# Antibody Recognition of a Peptidase S24/S26 Domain Protein

The surface covered by this antibody Fv belongs to a Peptidase S24/S26A/S26B/S26C domain-containing protein from Gammaproteobacteria. At its centre, a strand near the start of the chain runs into a hydrophobic helical segment. Other strands contribute aromatic and basic side chains, and a loop adds an acidic patch.

Target sequence: MQVQYLGPLMLGLGHPALTGYDLNSFPPSCYAVELGPAAGCEGPLIEGDVLIVDEDRLPTHEDLIVAKLEGEHLLGRVWRIGGRVRLIPLQGHESLFVSGEALRGVVVSQARRYVS

Starting antibody: VH: EVQLLESGGGLVQPGGSLRLSCAASGFTFSNYFMSWVRQAPGKGLEWVSSINYDGSSTYYADSVKGRFTISRDNSKNTLYLQMNSLRAEDTAVYYCARDFDRNIVPAVFFAVWGQGTTVTVSS VL: QAVLTQPASLSASPGASASLTCTLRSGISVGSYGIYWYQQKPGSPPQYLLRYKSDFFKQQGSGVPSRFSGSKDASANAGILLISGLQSEDEADYYCMILLPNSFVFGGGTKLTVL

Computed backbone of the complex, before any changes:
């Protein structure tokens, strides 16, 4: 599942989904991404959801993470197998082993704007 | 090759106004967060202002809030700084800086710098 | 009272190492921040060197030699720029920087002399 980078939280992002959030309560290493159309309109993660990602947090078992693979930012779950880290993408990709250089952080929060 | 070229500096009296420009080339300007950083004669670096990719969010140092306005024209690959109500302490070399690409994590700030343009505020 | 404090000057011999410190104000923990480093030679604009948060979260500027590296001294609440194998062209002013809420803060800079 692809995401779009919105920037570091410390810059005071003005995204509608973050309205009312105390962005200063998050670690300085946090940034935000927005889910694109591939997420769809149903399920726990939908198009337009904003995820807060901590770039300095090391992932643990079953963490939701952002990784950069072949010029794209992908969202997936971490699985430790035999001392190696495997990324299980949420959609559209087979699982794969990833290096530390591909890791971009651990999702620590999710925000969504509701219309009414 | 990536280039940032500042212009519009000069001598101005206190209370006056000046508009700085930064012409960008060699990269996709509309993908980048951009900044102005200044350096007073014989002094260190001081951040002035920043702007996001499409200009919808702007950021200012407390020392310039309400007096300076950052803007950009992505069709002209140009960053601007409108400086009003100028004071002697605004005397500095003003640098244009390219920050991070909206598609690349982690963010790197002030990764590419222009040559600077000199602003002198003197009676 | 300054957010970032750097010594005004430092001297070292060619081929030696220099350790430039950037001390954060009490109440701001160095462990929480990525520390950015910039080099400025006389008459020139600054150049980005590197960003250091930890050994897992660091980034070297394009074309910056590996003899430039970052670290932290948690007991001193300081970021450190290490320059090994000093060369005469390393003589410059060096600035640290951190991102705070809605702002960027530079240290006062250190003039490195290579004698």
């Amino acid at each position: 599942m692809q995401v779009q980078y919105l920037g570091p939280l410390m810059l005071g992002l003005g995204h509608p989904a973050l309205t009312g959030y105390d962005l200063n309560s998050f670690p300085p290493s946090c940034y935000a991404v927005e889910l694109g159309p591939a997420a769809g309109c149903e399920g726990p993660l939908i198009e337009g959801d904003v995820l807060i990602v901590d770039e300095d947090r090391l992932p643990t078992h079953e963490d939701l993470i952002v990784a950069k693979l072949e010029g794209e930012h992908l969202l997936g779950r971490v699985w430790r197998i035999g001392g190696r880290v495997r990324l299980i993408p949420l959609q559209g990709h087979e699982s794969l082993f990833v290096s530390g250089e591909a890791l971009r952080g651990v999702v620590v929060s999710q925000a969504r704007r509701y219309v009414s | 090759e990536v280039q940032l070229l500042e212009s519009g500096g000069g001598l101005v009296q206190p209370g006056g106004s000046l508009r700085l420009s930064c012409a960008a080339s060699g990269f996709t300007f509309s993908n980048y967060f951009m900044s102005w950083v200044r350096q007073a004669p014989g002094k260190g670096l001081e951040w002035v202002s920043s702007i996001n990719y499409d200009g919808s969010s702007t950021y200012y140092a407390d020392s310039v809030k309400g007096r300076f306005t950052i803007s950009r024209d992505n069709s002209k690959n140009t960053l601007y700084l409108q400086m009003n109500s100028l004071r002697a302490e605004d005397t500095a070399v003003y640098y244009c800086a390219r920050d991070f690409d909206r598609n690349i994590v982690p963010a790197v700030f002030f990764a590419v710098w222009g040559q600077g343009t000199t602003v002198t505020v003197s009676s | 009272q300054a957010v970032l404090t750097q010594p005004a000057s430092l001297s070292a011999s060619p081929g030696a190492s220099a350790s430039l410190t950037c001390t954060l104000r009490s109440g701001i923990s160095v462990g929480s921040y990525g520390i950015y480093w910039y080099q400025q030679k006389p008459g020139s604009p600054p150049q980005y060197l590197l960003r250091y948060k930890s050994d897992f979260f660091k980034q070297q500027g394009s074309g910056v030699p590996s003899r430039f590296s970052g670290s932290k001294d948690a007991s001193a609440n300081a970021g450190i720029l290490l320059i090994s194998g000093l060369q005469s062209e390393d003589e410059a002013d060096y600035y640290c920087m951190i991102l705070l809420p809605n702002s960027f803060v530079f240290g006062g800079g250190t003039k490195l002399t290579v004698l």

All structures here are computed models, and all binding outcomes are predictions rather than measurements. Numbering is sequential along each chain. Antibody residues carry the label VH or VL, and unlabelled residues are the target's.

In the starting complex, the target's Leu11 lies among VH Phe33, VH Tyr59, VH Phe109 and VL Phe104. CDR-H3 covers the strand from Tyr5 to Pro8, while VL Arg51 and VL Lys53 form salt bridges with Glu55 and Asp56, respectively. Each design is made from, and compared with, the best one so far, called the parent sequence.

## VH D101L

VH Asp101, in CDR-H3, only grazes Tyr5. With D101L, the antibody is predicted to bind on par with the parent sequence. The leucine finds no lasting contact, and small gains and losses occur elsewhere in the interface. The acidic side chain seems to contribute little, and the parent sequence stands.

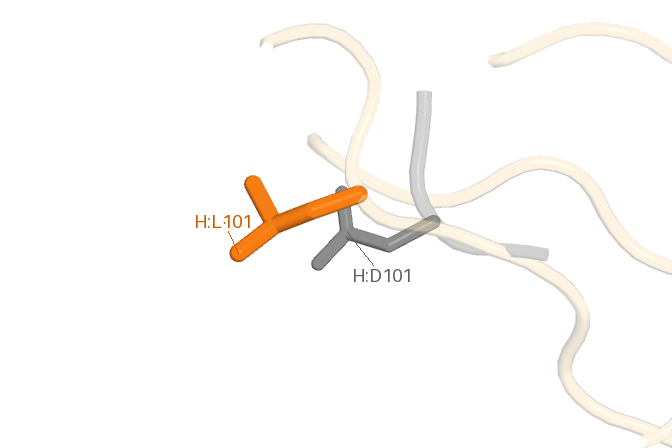
VH D101L, with the old side chain gray and the new one orange; target residues, blue in the close-ups, are too distant to be drawn here. These views use one predicted model apiece and draw its polar contacts as dashes; some don't hold up in repeat predictions, and the text doesn't count them.

## VL S32F

VL Ser32, in CDR-L1, lies just within reach of Pro28. The S32F variant's predicted affinity sinks below that of the parent sequence, and the mutation is dropped. The model cannot place the phenylalanine reliably, so crowding by the large ring is only a possible explanation.

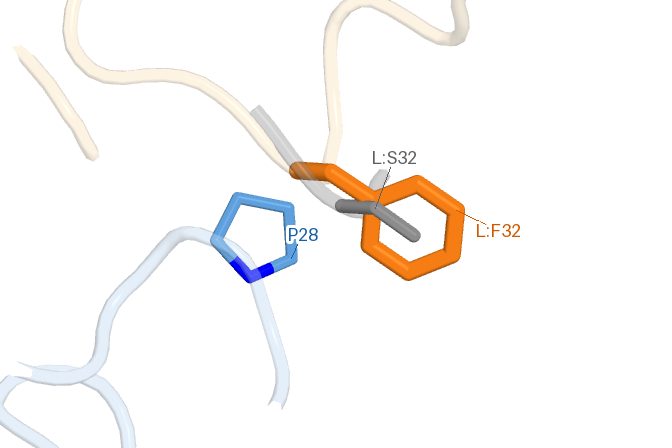
VL S32F beside the target's Pro28.

## VL N102M

VL Asn102, in CDR-L3, shares a backbone-to-backbone hydrogen bond with Met10. Against the target, the N102M variant is expected to perform on par with the parent sequence. Methionine keeps the bond, which needs no side-chain atoms, and also rests against Leu11 and Gly12. The added packing brings no evident benefit, and asparagine stays.

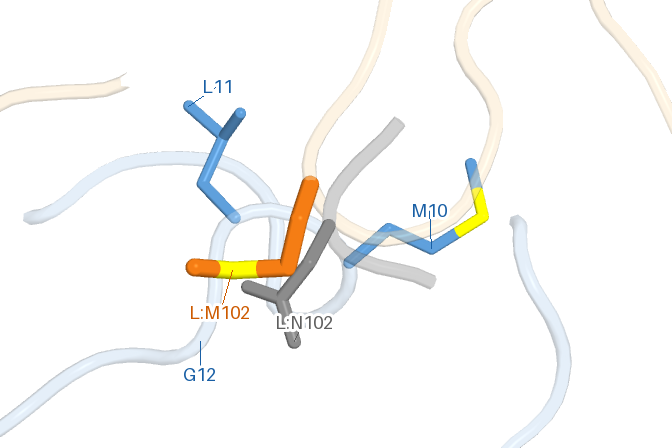
VL N102M with the target's Met10, Leu11 and Gly12.

## VH Y59N

VH Tyr59, in CDR-H2, leans on Leu11 and hydrogen-bonds to its backbone. Relative to the parent sequence, Y59N makes the modelled interaction neither stronger nor weaker. Asparagine gives up the packing but preserves the hydrogen bond, and VL Asn102 gains a bond to the Gly12 backbone. The ring may be dispensable because other aromatic residues surround Leu11. The mutation is not carried forward.

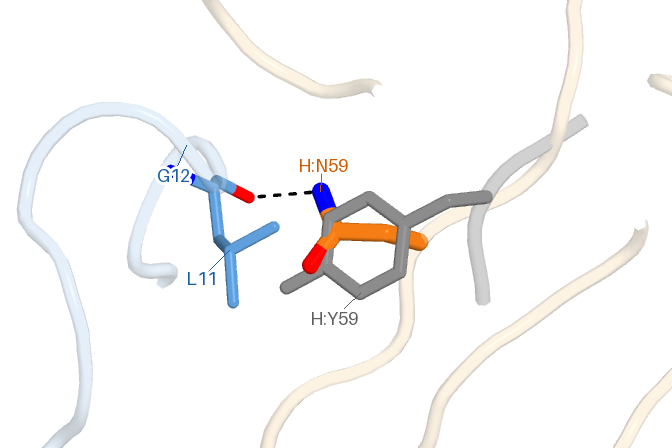
VH Y59N with the target's Leu11 and Gly12.

## VH Y53R

VH Tyr53, also in CDR-H2, brushes Tyr5 and Leu6. Variant Y53R is predicted to be affinity-lowering and is set aside. The arginine has no well-defined placement, so contacts cannot explain the result, although a charge may be unwelcome beside this largely nonpolar stretch of strand.

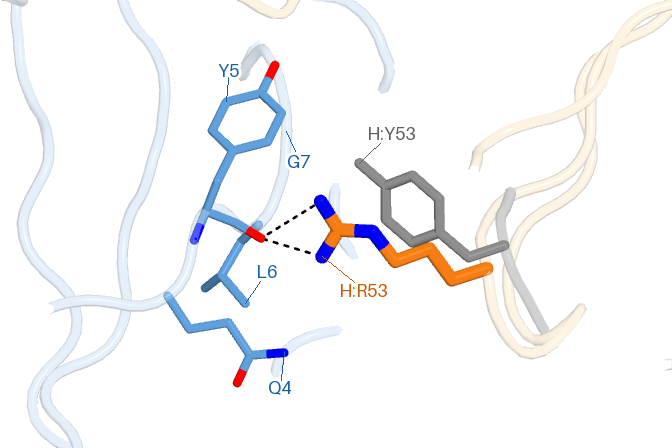
VH Y53R with the target's Gln4, Tyr5, Leu6 and Gly7.

## VH A107I

VH Ala107, in CDR-H3, makes slight contact with Tyr5 and Pro8. A107I gives a predicted poorer binder than the parent sequence. The isoleucine's position is uncertain, but a branched side chain plausibly needs more room than exists between loop and strand. Alanine is retained.

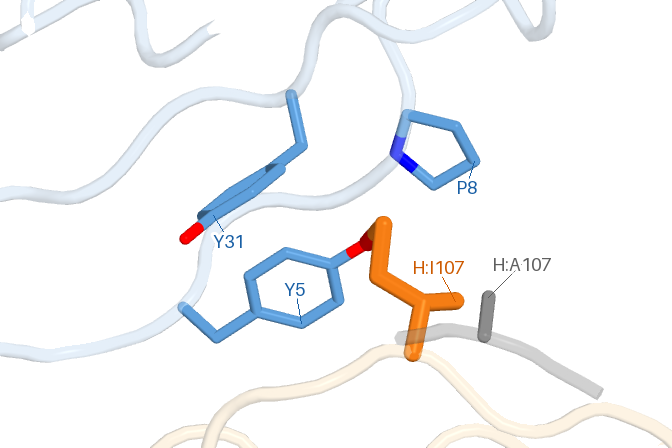
VH A107I with the target's Tyr5, Pro8 and Tyr31.

## VH F33Y and VL L99Y

VH Phe33, in CDR-H1, contacts Leu11, and VL Leu99, in CDR-L3, lies against Pro8 and Met10. With both changed to tyrosine, computed affinity falls below that of the parent sequence. Neither new residue can be located with confidence. Burying hydroxyl groups in this hydrophobic region could be costly, but the two effects cannot be separated, and neither mutation is kept.

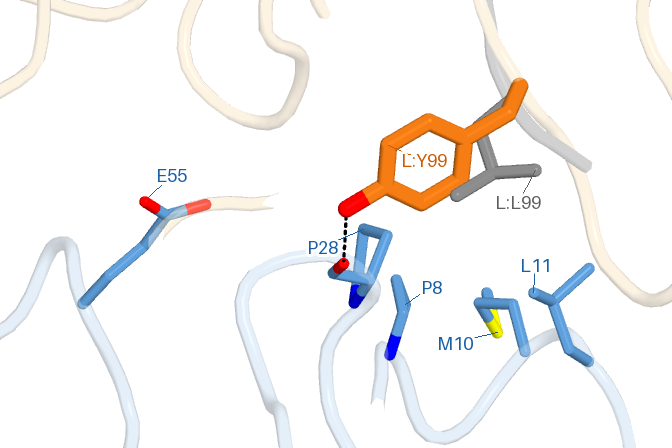
VL L99Y with the target's Pro8, Met10, Leu11, Pro28 and Glu55.

## VL P101V

VL Pro101, in CDR-L3, touches Met10 and Asn24. The P101V variant is predicted to perform about as well as the parent sequence. Valine keeps the Asn24 contact and loses Met10, while neighbouring VL Asn102 gains a hydrogen bond to the Gly12 backbone. These changes may offset each other, and proline remains.

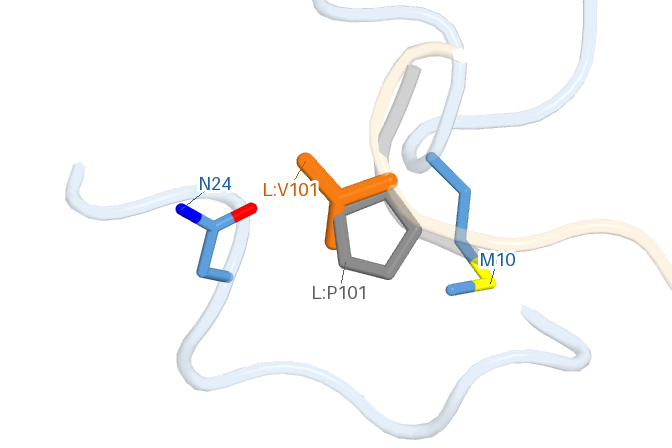
VL P101V with the target's Met10 and Asn24.

## VH Y53F and VL F57V

VH Tyr53, marginally in contact with Tyr5 and Leu6, loses its hydroxyl. VL Phe57, which lies in CDR-L2 across Glu55, Asp56 and Leu58, shrinks to valine. Relative to the parent sequence, the pair makes the predicted interaction far stronger, and this design becomes the new parent sequence.

VH Phe53 has no persistent target contact. VL Val57 still meets Glu55 and Asp56 but no longer Leu58. Elsewhere, VL Ser54 gains a hydrogen bond to Asp56, and VL Pro101 loses contact with Met10. The smaller valine may let CDR-L2 settle against the acidic loop, but neither mutation is tested alone, so the credit belongs to the pair.

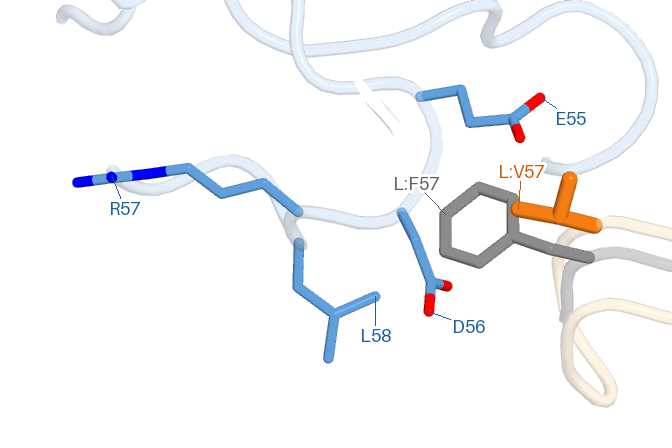
VL F57V with the target's Glu55, Asp56, Arg57 and Leu58.

## VH R102P and VH I104F

In CDR-H3, VH Arg102 lightly touches Gln4 and Tyr5, and VH Ile104 skims Tyr5, Lys68 and His73. The variant combining R102P and I104F is predicted to be affinity-lowering and is not kept.

The phenylalanine rests on Lys68, while the proline makes no stable contact. VL Leu99 gains Leu11, but packing is lost between VH Phe100 and Leu11, VH Ala107 and Pro8, and VL Ser32 and Pro28. Proline restricts the backbone and lacks an amide hydrogen, so it may distort the loop, though the bulkier phenylalanine could also be responsible.

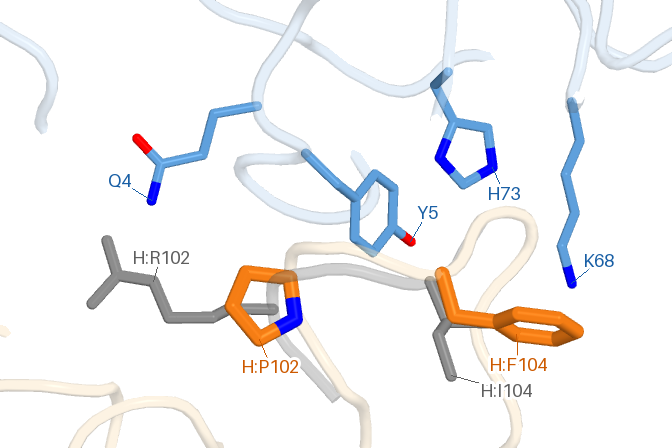
VH R102P and VH I104F with the target's Gln4, Tyr5, Lys68 and His73.

## VH V105E

VH Val105, in CDR-H3, nestles among Tyr5, Tyr31, His73 and Arg104, with backbone hydrogen bonds to His73 and Arg104. With V105E, the antibody is expected to be a poorer binder than the parent sequence.

Glutamate forms a salt bridge with Arg104 and a hydrogen bond to His73, but the backbone bonds and the Tyr31 contact disappear. The charge pair apparently fails to repay those losses and the cost of drawing a carboxylate out of water. Valine stays.

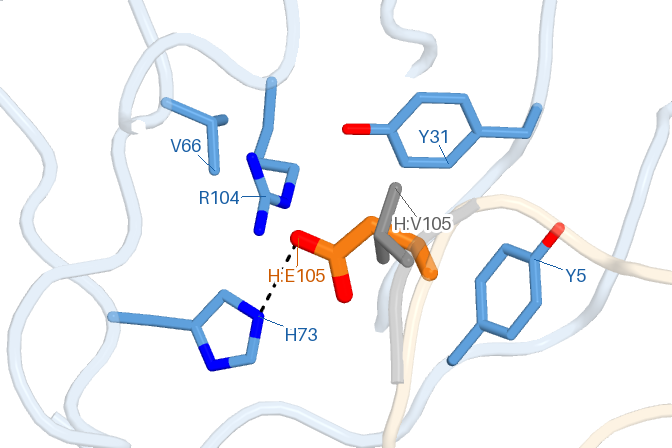
VH V105E with the target's Tyr5, Tyr31, Val66, His73 and Arg104.

## VH V105R and VH P106I

The same valine now becomes arginine, while VH Pro106, at the fringe of Tyr5, Glu55 and Arg104, becomes isoleucine. This variant's predicted affinity sinks far below that of the parent sequence, and both mutations are dropped.

The arginine touches Tyr5 and His73, but loses Tyr31 and the backbone bonds, and brings its positive charge close to Arg104. The isoleucine only brushes Tyr5. VH Phe100 trades Pro8 and Leu11 for Leu6, and VH Ala107 loses a backbone hydrogen bond to Tyr5. Charge repulsion is a likely contributor, although the proline replacement may share the blame.

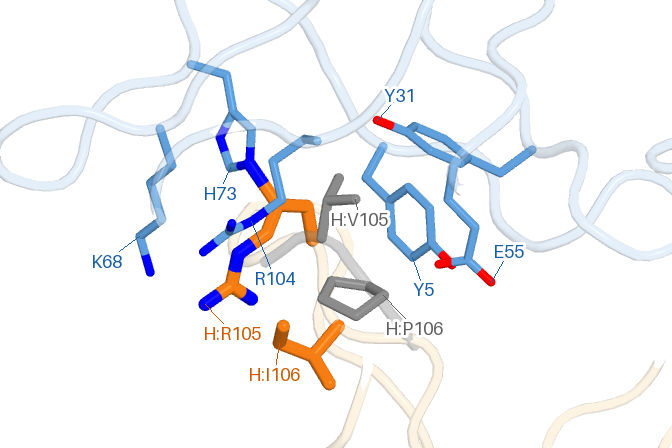
VH V105R and VH P106I with the target's Tyr5, Tyr31, Glu55, Lys68, His73 and Arg104.

## VH V105A

This mutation trims VH Val105 to a methyl side chain within its site among Tyr5, Tyr31, His73 and Arg104. Against the target, the V105A variant performs on par with the parent sequence in the predictions, and is not adopted.

Alanine packs only against the tyrosines, yet keeps the backbone bonds to His73 and Arg104. Glutamate and arginine each lose those bonds along with Tyr31, which suggests that seating the backbone matters more here than side-chain bulk.

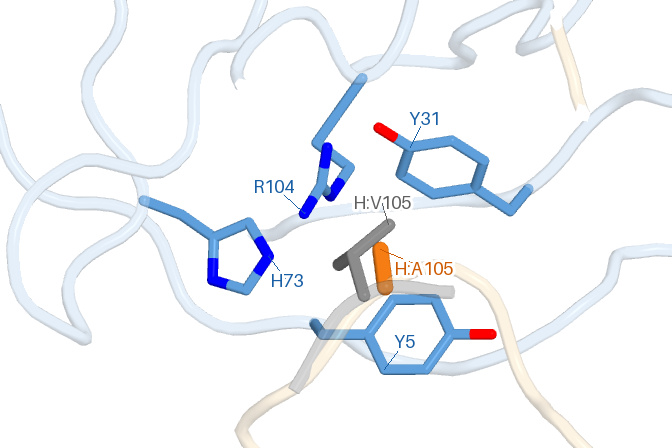
VH V105A with the target's Tyr5, Tyr31, His73 and Arg104.

## VH P106E

VH Pro106, with its faint contacts to Tyr5, Glu55 and Arg104, is now changed alone. Variant P106E is predicted to be affinity-enhancing and becomes the parent sequence.

The glutamate merely grazes Tyr5. VH Phe100 shifts from Pro8 to Leu6, and VH Ala107 loses its Pro8 contact and its backbone bond to Tyr5. These contacts do not explain the gain. A change in loop shape or in longer-range electrostatics is possible.

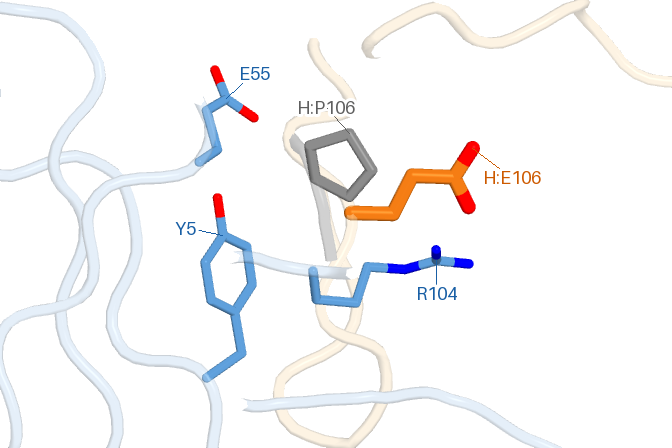
VH P106E with the target's Tyr5, Glu55 and Arg104.

## VL V57K

In the current parent sequence, VL Val57 rests against Glu55. V57K makes the computed interaction neither stronger nor weaker, so valine is retained.

Lysine keeps that contact, hydrogen-bonds to the Glu55 backbone and forms a salt bridge with Asp56. VL Lys53 gains a salt bridge to Glu55 but stops packing against Asp56, and VH Tyr59 loses its bond to Leu11. Such losses, together with the cost of desolvating charges, may cancel the gains.

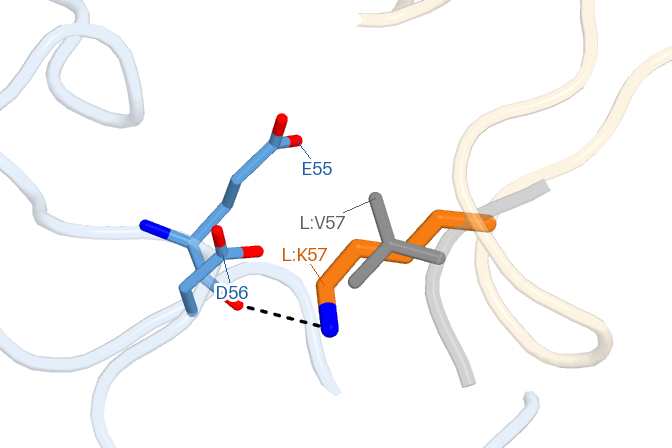
VL V57K with the target's Glu55 and Asp56.

## VH Y53F, VH P106E and VL F57V together

The best design overall carries these three mutations. It is predicted to bind far better than the starting antibody, and its interface is modelled with confidence.

Final antibody: VH: EVQLLESGGGLVQPGGSLRLSCAASGFTFSNYFMSWVRQAPGKGLEWVSSINFDGSSTYYADSVKGRFTISRDNSKNTLYLQMNSLRAEDTAVYYCARDFDRNIVEAVFFAVWGQGTTVTVSS VL: QAVLTQPASLSASPGASASLTCTLRSGISVGSYGIYWYQQKPGSPPQYLLRYKSDFVKQQGSGVPSRFSGSKDASANAGILLISGLQSEDEADYYCMILLPNSFVFGGGTKLTVL

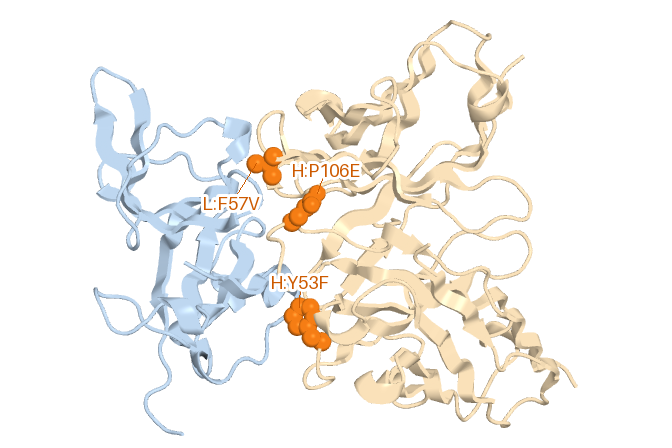
The whole final complex, with the target pale blue, the antibody pale orange and the side chains that differ from the start as orange spheres.

## What the target asks of a binder

The predictions favor a hydrophobic enclosure for Pro8, Met10 and Leu11, built from VH Phe33, VH Phe109, VL Tyr33, VL Leu99 and VL Phe104. Beside it, VH 59 and VL 102 tolerate replacements that preserve their hydrogen bonds to the target backbone.

Along the strand, VH Phe100 covers Tyr5 through Gly7, and VH Arg102 hydrogen-bonds to Gln4 and Tyr5. VH 105 is best served by a small nonpolar residue whose backbone can reach His73 and Arg104, and glutamate is favored over proline at VH 106. The acidic loop pairs with basic VL Arg51 and VL Lys53. Valine at VL 57 is favored in combination with phenylalanine at VH 53, and lysine serves about as well as that valine.

The predictions disfavor added bulk at VL 32 and VH 107, arginine at VH 53, and charge at VH 105. They also disfavor the paired tyrosines at VH 33 and VL 99, and proline at VH 102 combined with phenylalanine at VH 104. On this surface, an extra salt bridge does not by itself raise predicted affinity, and it is a poor exchange for backbone hydrogen bonds and close packing.